The target is a putative peroxiredoxin from an unclassified Hydrogenobaculum.

Target sequence: MNILIVVTSNPFSKDFDSVYKLSKALVGKADVTIFLSGNGTYWLSYDMTKQFLDIGVKIIYCAHSARQRGIEESIKSQNFISSSSYDMFRKISEFDKVINFN

Starting nanobody binder, numbered sequentially along its chain: EVQLVESGGGLVQPGGSLRLSCAASGRSLSEMNSGWFRQAPGQEREFVALIGGIDGKTDYSDSAKGRFTISRDNAKNTVYLQMNSLKPEDTGVYFCAAESYDGGPSVYWGQGTQVTVSS

The predicted pose of the binder on its target:
């Protein structure tokens, strides 16, 4: 079972903790991927975001959104995967569930 | 809220053509990535074509390249799929989809339109 979580809110909103709790409950039962777009790309420069990698969550981000926000030089892990909204849209049908946090 | 309504499906002979339309309301398609997916009976929904909101870039599945053309009319807030040289394997339900690339709450789906290619 493949689950996509799309995050467009910044890491200091209530969504960060909610997404982590959701992800932790799902790992081991489903494959969890987070797509960071818009203001969600600020998660890339937040140290605590790496804890998602520790629990087996794949983190992918929109490179265009990150460039627009000037955060590319502040990305905290080389294991966060650079991608695009076009690539994610092209692959959207590969996910059984898509959950949005804004 | 974004709503998507497909039309233009139908029965067509192999080698024929159809033009699908997807009319959007609630938000401009120039602000979203939009496109078409299809699902044959007993198959997973698969990507057919997309058009980018801001840049207008198009992309196609391997099976669609050279036969299908996606386009958008911003004045009508409508995305089109021109399907030429249709084959029986193109038979299925065609779904319009749209997403905001920078801040929308979800991927929006239409209800689908049936395309049947049979001799």
């Amino acid at each position: 079972m493949n689950i996509l979580i799309v995050v467009t809110s910044n890491p200091f909103s209530k969504d960060f903790d909610s997404v982590y709790k959701l992800s932790k409950a799902l790992v081991g039962k489903a494959d969890v991927t987070i797509f960071l777009s818009g203001n969600g790309t600020y998660w890339l420069s937040y140290d605590m975001t790496k804890q998602f990698l520790d629990i087996g969550v794949k983190i992918i981000y929109c490179a265009h959104s990150a460039r627009q926000r000037g955060i590319e030089e502040s990305i905290k892990s080389q294991n966060f995967i650079s991608s695009s909204s076009y690539d994610m849209f092209r692959k959207i049908s590969e996910f059984d569930k898509v959950i949005n946090f804004n | 809220e974004v709503q998507l309504v497909e039309s233009g499906g139908g029965l067509v002979q192999p080698g024929g053509s159809l033009r699908l339309s997807c009319a959007a309301s609630g938000r401009s398609l120039s602000e979203m990535n939009s496109g078409w997916f299809r699902q044959a009976p007993g198959q997973e929904r698969e990507f057919v074509a997309l058009i980018g909101g801001i840049d207008g870039k198009t992309d196609y599945s391997d099976s669609a390249k050279g036969r299908f053309t996606i386009s958008r009319d911003n004045a009508k807030n409508t995305v089109y799929l021109q399907m030429n040289s249709l084959k029986p394997e193109d038979t299925g339900v065609y779904f319009c989809a749209a997403e905001s690339y920078d801040g929308g709450p979800s991927v929006y789906w239409g209800q689908g339109t049936q395309v049947t290619v049979s001799s």

Every structure and binding outcome here comes from prediction, and none has been measured.

## Design 1: Asn33Ile

Is binding lost with Asn33Ile? No, it is predicted to improve on the starting design. In the binder's CDR1, Asn33 hydrogen bonds to the target's Ser85 and rests against Tyr86 and Phe89. Isoleucine gives up the hydrogen bond but fits against all of these helix residues, so a nonpolar side chain probably suits this largely aromatic patch better than an amide. This design becomes the reference.

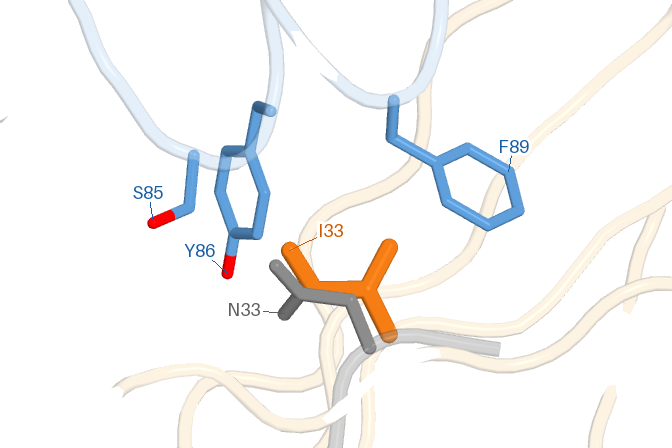
Asn33Ile beside the target's Ser85, Tyr86 and Phe89, with the old side chain gray, the new one orange and target residues blue. Each close-up shows one of several predicted models, with close polar atoms joined by dashes; a bond that most other predictions lack is treated as absent in the text.

## Design 2: Ser34Thr

Does Ser34Thr leave binding intact? Yes, predicted binding is essentially untouched. This CDR1 position only grazes the target's Phe89 as either serine or threonine, so the added methyl group seems to find nothing useful to do. The reference keeps Ser34.

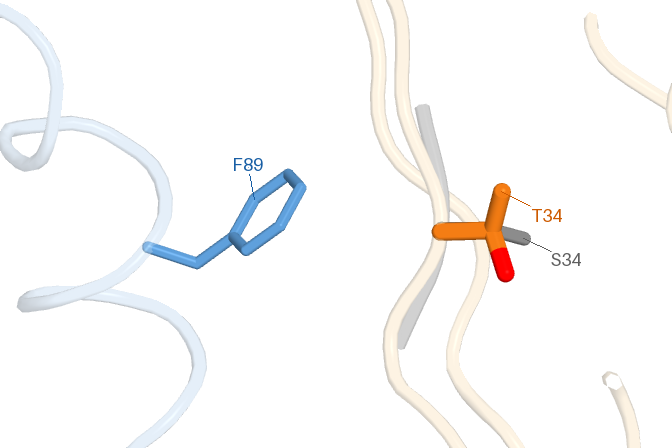
Ser34Thr near the target's Phe89.

## Design 3: Gly103Ile

Should we expect Gly103Ile to leave binding intact, or change it? Leave it intact, by the prediction. Gly103 in CDR3 brushes the target's Thr8, Ser37 and Asn102, while isoleucine makes no lasting contact. The binder's Tyr101 gains a backbone hydrogen bond to the target's Ser37, with no evident net benefit. The swap is not kept.

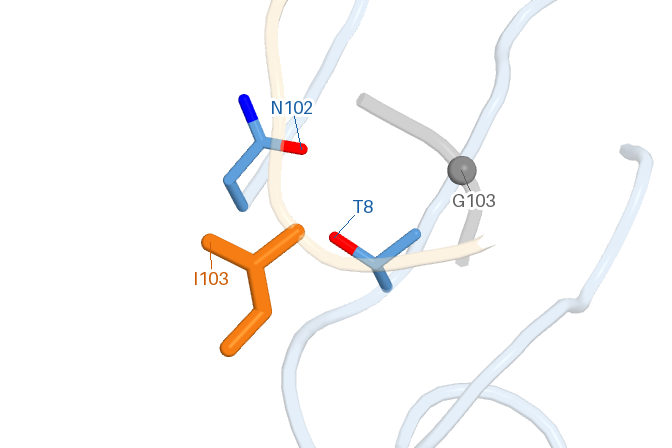
Gly103Ile near the target's Thr8 and Asn102, with the old binder laid onto the new pose.

## Design 4: Gly35Arg

After Gly35Arg, does the binder hold the target more or less avidly? Much less avidly, the prediction suggests. Gly35 in CDR1 lies at the edge of the target's Phe89, and with arginine no reliable bound arrangement emerges. A long, charged side chain probably cannot fit where the binder closes around that ring. Gly35 stays.

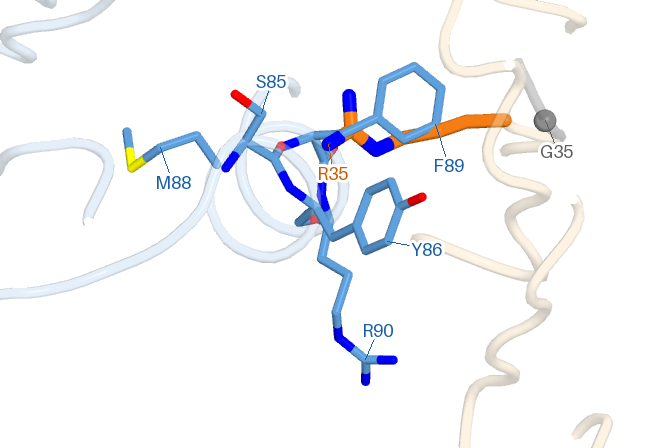
Gly35Arg laid onto the earlier pose, with the target's Ser85, Tyr86, Met88, Phe89 and Arg90.

## Design 5: Ile33Trp, Ala97Tyr, Gly103Tyr

Is the variant with Ile33Trp, Ala97Tyr and Gly103Tyr better, worse or a tie? Far worse in predicted binding. In the reference, Ile33 and CDR3's Ala97 both lie against the target's Phe89, while Gly103 is peripheral. The variant cannot be placed on the target with confidence. Large rings may crowd Phe89, though no single swap can be blamed here. None is kept.

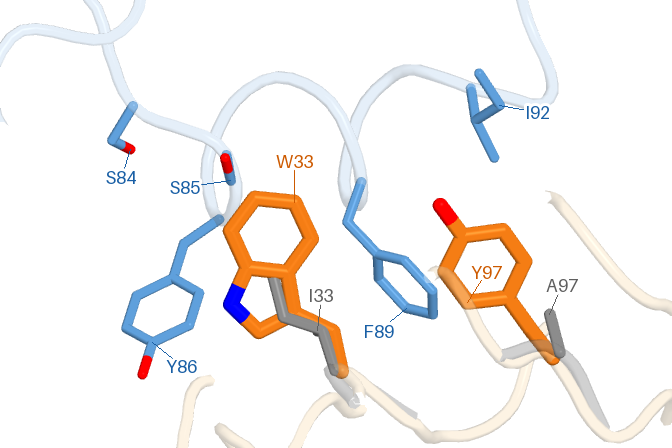
Ile33Trp and Ala97Tyr laid onto the earlier pose, with the target's Ser84, Ser85, Tyr86, Phe89 and Ile92.

## Design 6: Gly52Asn, Asp55Glu, Ser106Ile

Is binding lost with Gly52Asn, Asp55Glu and Ser106Ile? Yes, predicted binding declines. In CDR2, Asn52 touches and hydrogen bonds to the target's Tyr86, which glycine only skimmed. However, Glu55 loses the hydrogen bond that aspartate made to that tyrosine, and the binder's Lys57 also leaves it.

In CDR3, position 106 still just brushes the target's Asn100, while the binder's Pro105 loses its backbone hydrogen bond there. The losses seem to outweigh the gain, and the reference stands.

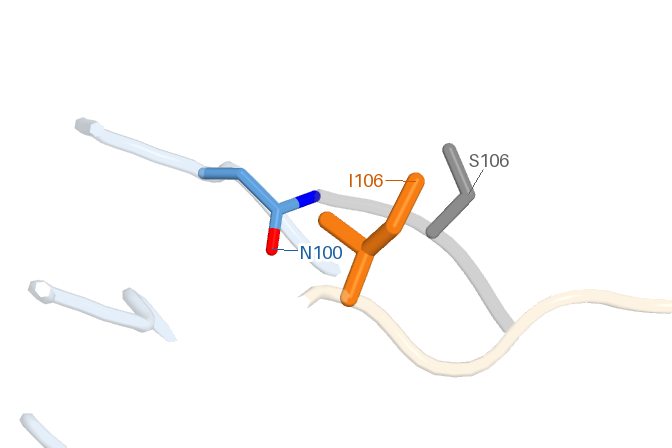
Ser106Ile near the target's Asn100.

## Design 7: Lys57Arg

Does Lys57Arg leave binding intact? Yes, the computed outcome is about the same. Both residues lie against the target's Tyr86 from CDR2. Each is long and positively charged, and either appears able to cover the ring. The reference keeps lysine.

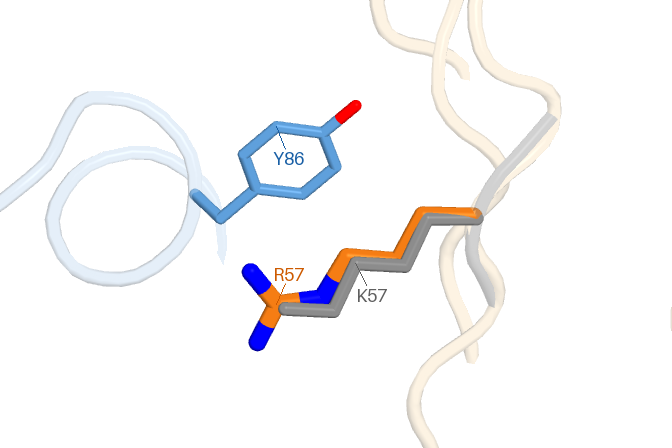
Lys57Arg beside the target's Tyr86, with the old binder laid onto the new pose.

## Design 8: Val107Leu

Should we expect Val107Leu to preserve binding, or change it? Preserve it, according to the model. Valine and leucine at this CDR3 position both nestle against the target's Ile92. The hydrophobic contact survives, and the extra carbon apparently adds little. Val107 stays.

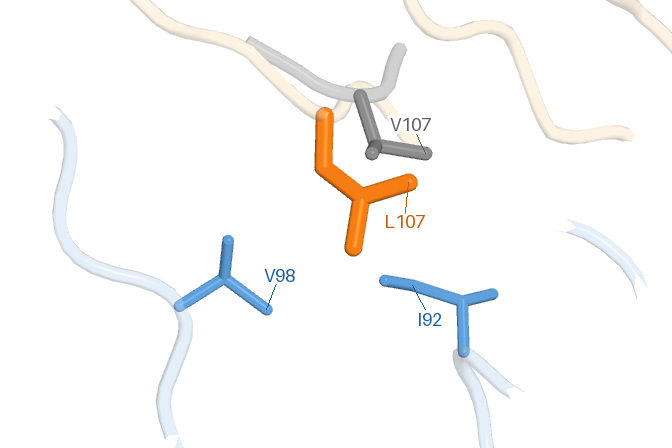
Val107Leu with the target's Ile92 and Val98.

## Design 9: Gly52Ile

After Gly52Ile, is the target bound more or less avidly? Far less avidly, as modelled. Gly52 makes only glancing contact with the target's Tyr86, yet isoleucine leaves the complex without a dependable pose. There may be too little room for a branched side chain, or CDR2 may need a backbone shape that glycine adopts easily. The swap is dropped.

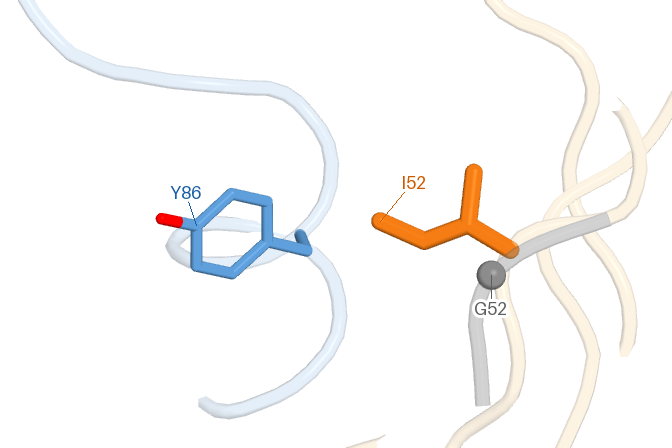
Gly52Ile beside the target's Tyr86.

## Design 10: Gly52Phe

Does Gly52Phe come out better, worse or tied? Much worse, by the prediction. A phenyl ring could in principle stack with the target's Tyr86, but glycine's light touch gives way to an uncertain pose. Together with the isoleucine result and the design containing Asn52, this suggests that position 52 needs to stay very small. The reference keeps glycine.

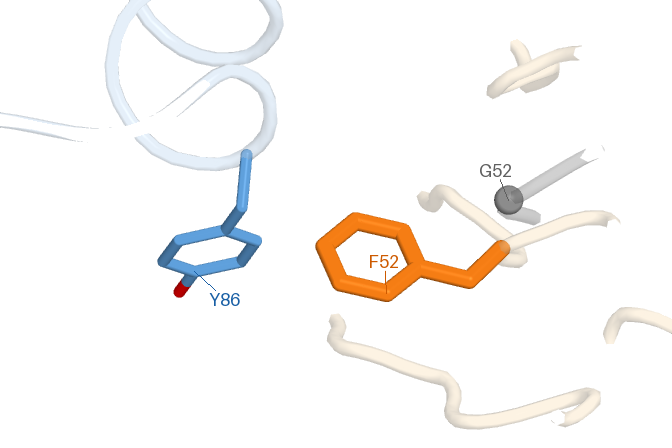
Gly52Phe beside the target's Tyr86.

## Design 11: Tyr101Glu

Is binding lost with Tyr101Glu? No, it is predicted to be preserved. In this comparison, CDR3's Tyr101 leans on the target's Tyr86 and hydrogen bonds to it. Glutamate loses the ring contact, keeps a hydrogen bond to Tyr86 and adds a backbone hydrogen bond to the target's Ser85. The trade seems even, and Tyr101 remains in the reference.

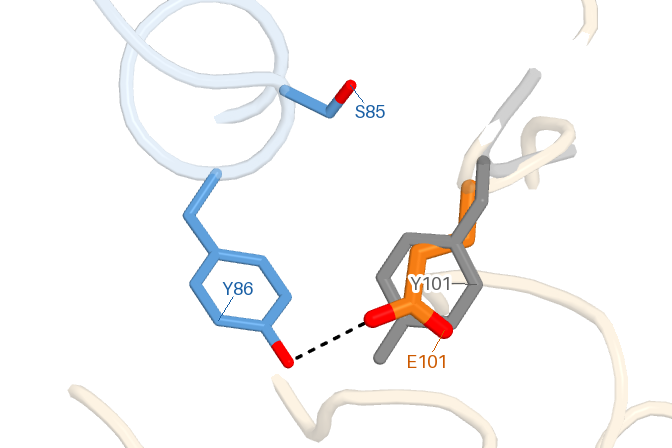
Tyr101Glu with the target's Ser85 and Tyr86.

## Design 12: Ala97Phe

Does Ala97Phe leave binding intact? No, it severely impairs predicted binding. The methyl group of the binder's Ala97 sits against the target's Phe89, and with phenylalanine no convincing complex forms. The target's ring probably fills this space already. Tyrosine here may have caused similar trouble in design 5. Alanine stays.

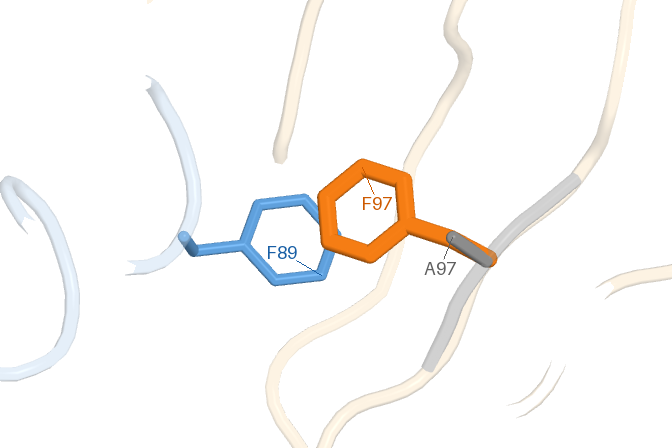
Ala97Phe laid onto the earlier pose beside the target's Phe89.

## Design 13: Ile33Pro, Asp59Tyr, Ala98Val

Should we expect Ile33Pro, Asp59Tyr and Ala98Val to leave binding intact, or change it? Change it, greatly for the worse, the model indicates. The pose becomes unreliable. Proline replaces the isoleucine that covers the target's Ser85, Tyr86 and Phe89, and it may distort CDR1. Tyrosine cannot make the salt bridge that CDR2's Asp59 forms with the target's Arg90. Valine adds bulk at a CDR3 position just touching Phe89. Any of these could contribute, and none is kept.

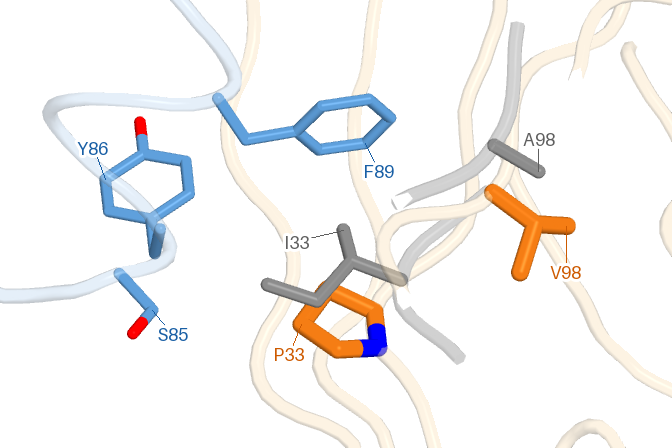
Ile33Pro and Ala98Val with the target's Ser85, Tyr86 and Phe89.

## Design 14: Val107Glu

After Val107Glu, does the binder grip more or less avidly? Much less avidly, going by the prediction. The binder's Val107 rests on the target's Ile92, whereas the glutamate variant has no trustworthy placement. Since leucine is tolerated here, the likely problem is burying a charge against a hydrophobic surface. Valine stays.

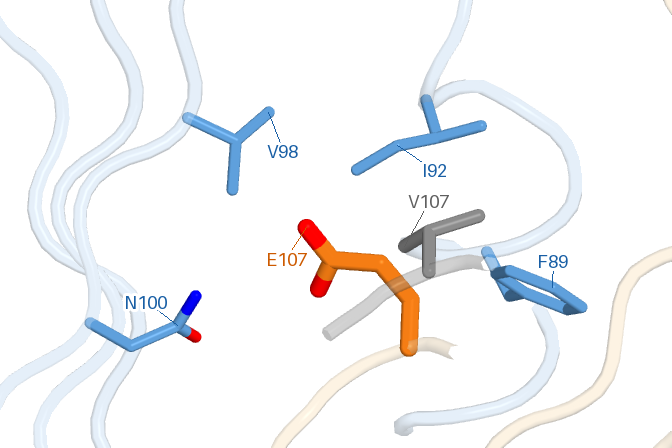
Val107Glu with the target's Phe89, Ile92, Val98 and Asn100.

## Design 15: Asp55Leu, Asp102Val, Gly104Trp

Is the variant with Asp55Leu, Asp102Val and Gly104Trp better, worse or a tie? A predicted tie. The binder's Asp55 and Asp102 give up hydrogen bonds to the target's Tyr86 and Ser65, respectively, and their replacements find no stable contact. Trp104 in CDR3 merely skims the target's Asn100, as glycine did. A new backbone hydrogen bond from the binder's Gly52 to Tyr86 may offset the losses. The reference is unchanged.

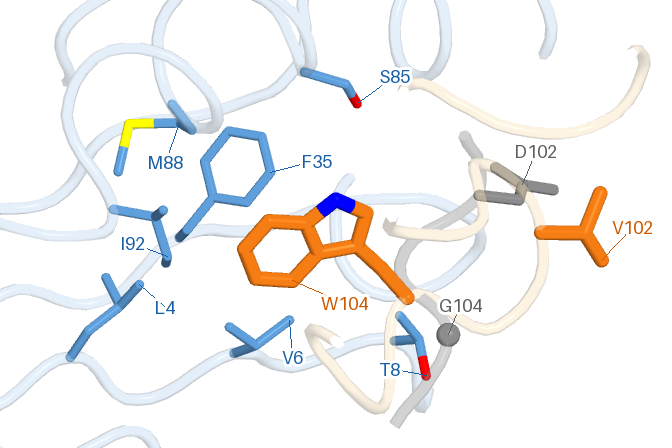
Gly104Trp and Asp102Val with target residues including Val6, Phe35, Ser85 and Ile92.

## Design 16: Pro105Leu

Is binding lost with Pro105Leu? No, the prediction shows a large gain. Pro105 in CDR3 makes a backbone hydrogen bond to the target's Asn100. Leucine keeps it and also reaches Val6 and Val98 on the target's strands, while the binder's Tyr101 gains contact with the target's Phe35. Covering this hydrophobic surface probably explains the gain, perhaps helped by a freer backbone. This design becomes the reference.

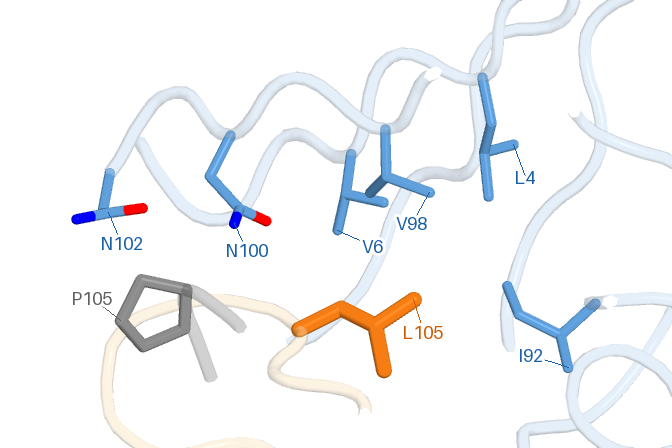
Pro105Leu with target residues including Val6, Ile92, Val98 and Asn100.

## Design 17: Ile33Ala, Gly104Asp, Leu105Thr

Do Ile33Ala, Gly104Asp and Leu105Thr leave binding intact? No, modelled binding falls sharply. Ala33 still meets the target's Phe89 but no longer reaches Ser85 or Tyr86. Thr105 loses the target's Val6 and Val98, along with the backbone hydrogen bond to Asn100, which Asp104 only grazes.

The binder's Tyr101 also leaves the target's Phe35, and Gly103 loses a backbone hydrogen bond to the target's Asn102. Less hydrophobic cover on both helix and strands is a plausible cause, though the swaps' effects cannot be separated. The reference stands.

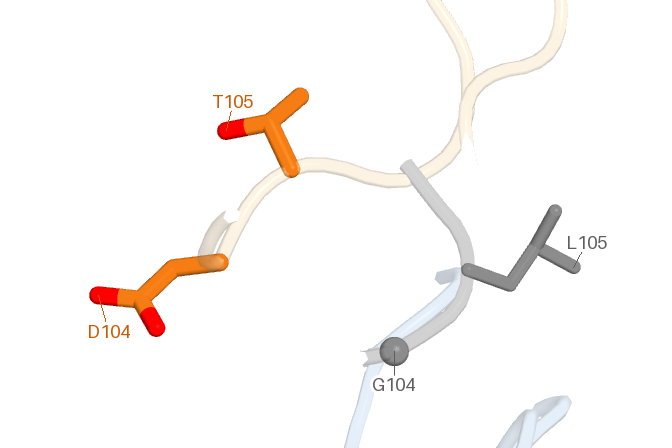
Leu105Thr and Gly104Asp, with the old binder laid onto the new pose and no target residue close enough to draw.

## Design 18: Ser100Asn, Tyr101Phe, Asp102Glu

Should we expect Ser100Asn, Tyr101Phe and Asp102Glu to leave binding intact, or change it? Change it for the better, by the prediction. All lie in CDR3, where position 100 has no settled contact before or after. Tyr101 touches the target's Phe35 and Ser85, whereas phenylalanine, lacking the hydroxyl, settles among Val6, Phe35, Ile92 and Val98. Asp102 has no persistent partner in this reference, but the longer glutamate touches the target's Gly38, hydrogen bonds to Ser65 and forms a salt bridge with Arg69.

Nearby, the binder's Ser106 gains a hydrogen bond to the target's Asn100, and Val107 reaches Val98. Leu105 loses its contact with Val6 and its backbone bond to Asn100, and Gly103 loses its backbone bond to the target's Asn102. Phe101 and Glu102 are plausible contributors, but neither is tested alone. All three swaps carry forward.

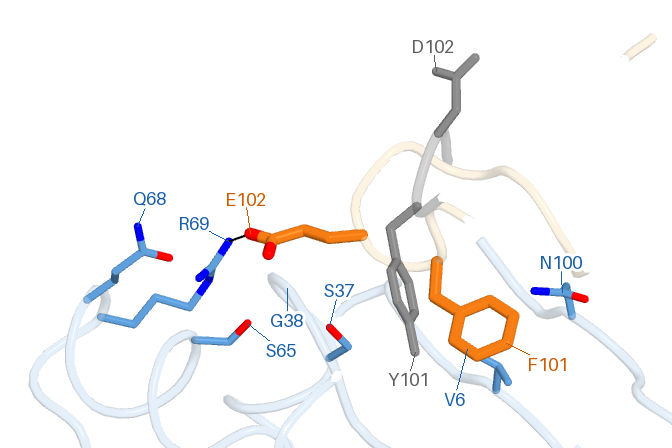
Tyr101Phe and Asp102Glu with target residues including Val6, Gly38, Ser65 and Arg69.

## The resulting binder

Design 18 is the best overall, carrying Asn33Ile, Ser100Asn, Tyr101Phe, Asp102Glu and Pro105Leu. Its interface is modelled with confidence, and it is predicted to bind far better than the starting design.

Final sequence: EVQLVESGGGLVQPGGSLRLSCAASGRSLSEMISGWFRQAPGQEREFVALIGGIDGKTDYSDSAKGRFTISRDNAKNTVYLQMNSLKPEDTGVYFCAAENFEGGLSVYWGQGTQVTVSS

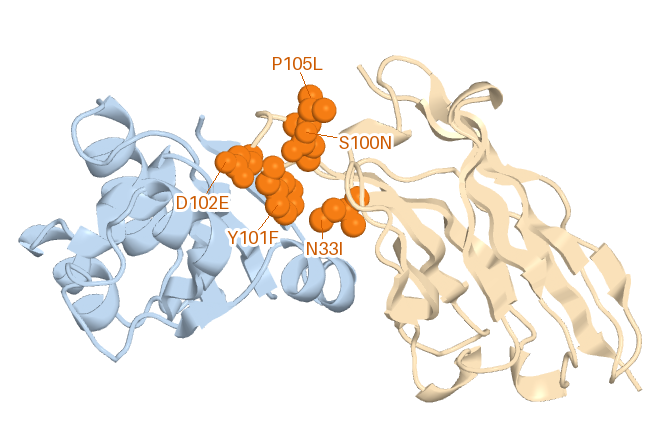
The whole final complex, with the target pale blue, the binder pale orange and side chains that differ from the start as orange spheres.

## What this target wants

On the target's helix around Tyr86 and Phe89, the predictions favor a close, mostly nonpolar fit. That means isoleucine at binder position 33, glycine at 35 and 52, and alanine at 97. The binder's Phe37, Phe47, Leu50 and Trp109 line the same helix, and its Arg45 makes a backbone hydrogen bond to the target's Ser93, though none of these was varied.

For the target's Val6, Phe35, Ile92 and Val98, the predictions favor hydrophobic CDR3 residues: phenylalanine at 101 as part of the last set of swaps, and valine or leucine at 107. Leucine at 105 brings the largest predicted gain, although its direct contacts do not persist in the final model.

Around these patches, the favored design pairs binder acids with target arginines, Asp59 with Arg90 and Glu102 with Arg69. Lysine or arginine serves at binder position 57, and Asp55's hydrogen bond to the target's Tyr86 appears replaceable.

The predictions argue against bulk at binder positions 35, 52 and 97, a negative charge at 107 and, less certainly, shrinking 33 and 105 together. A glycine that hardly touches the target may still have no room to grow.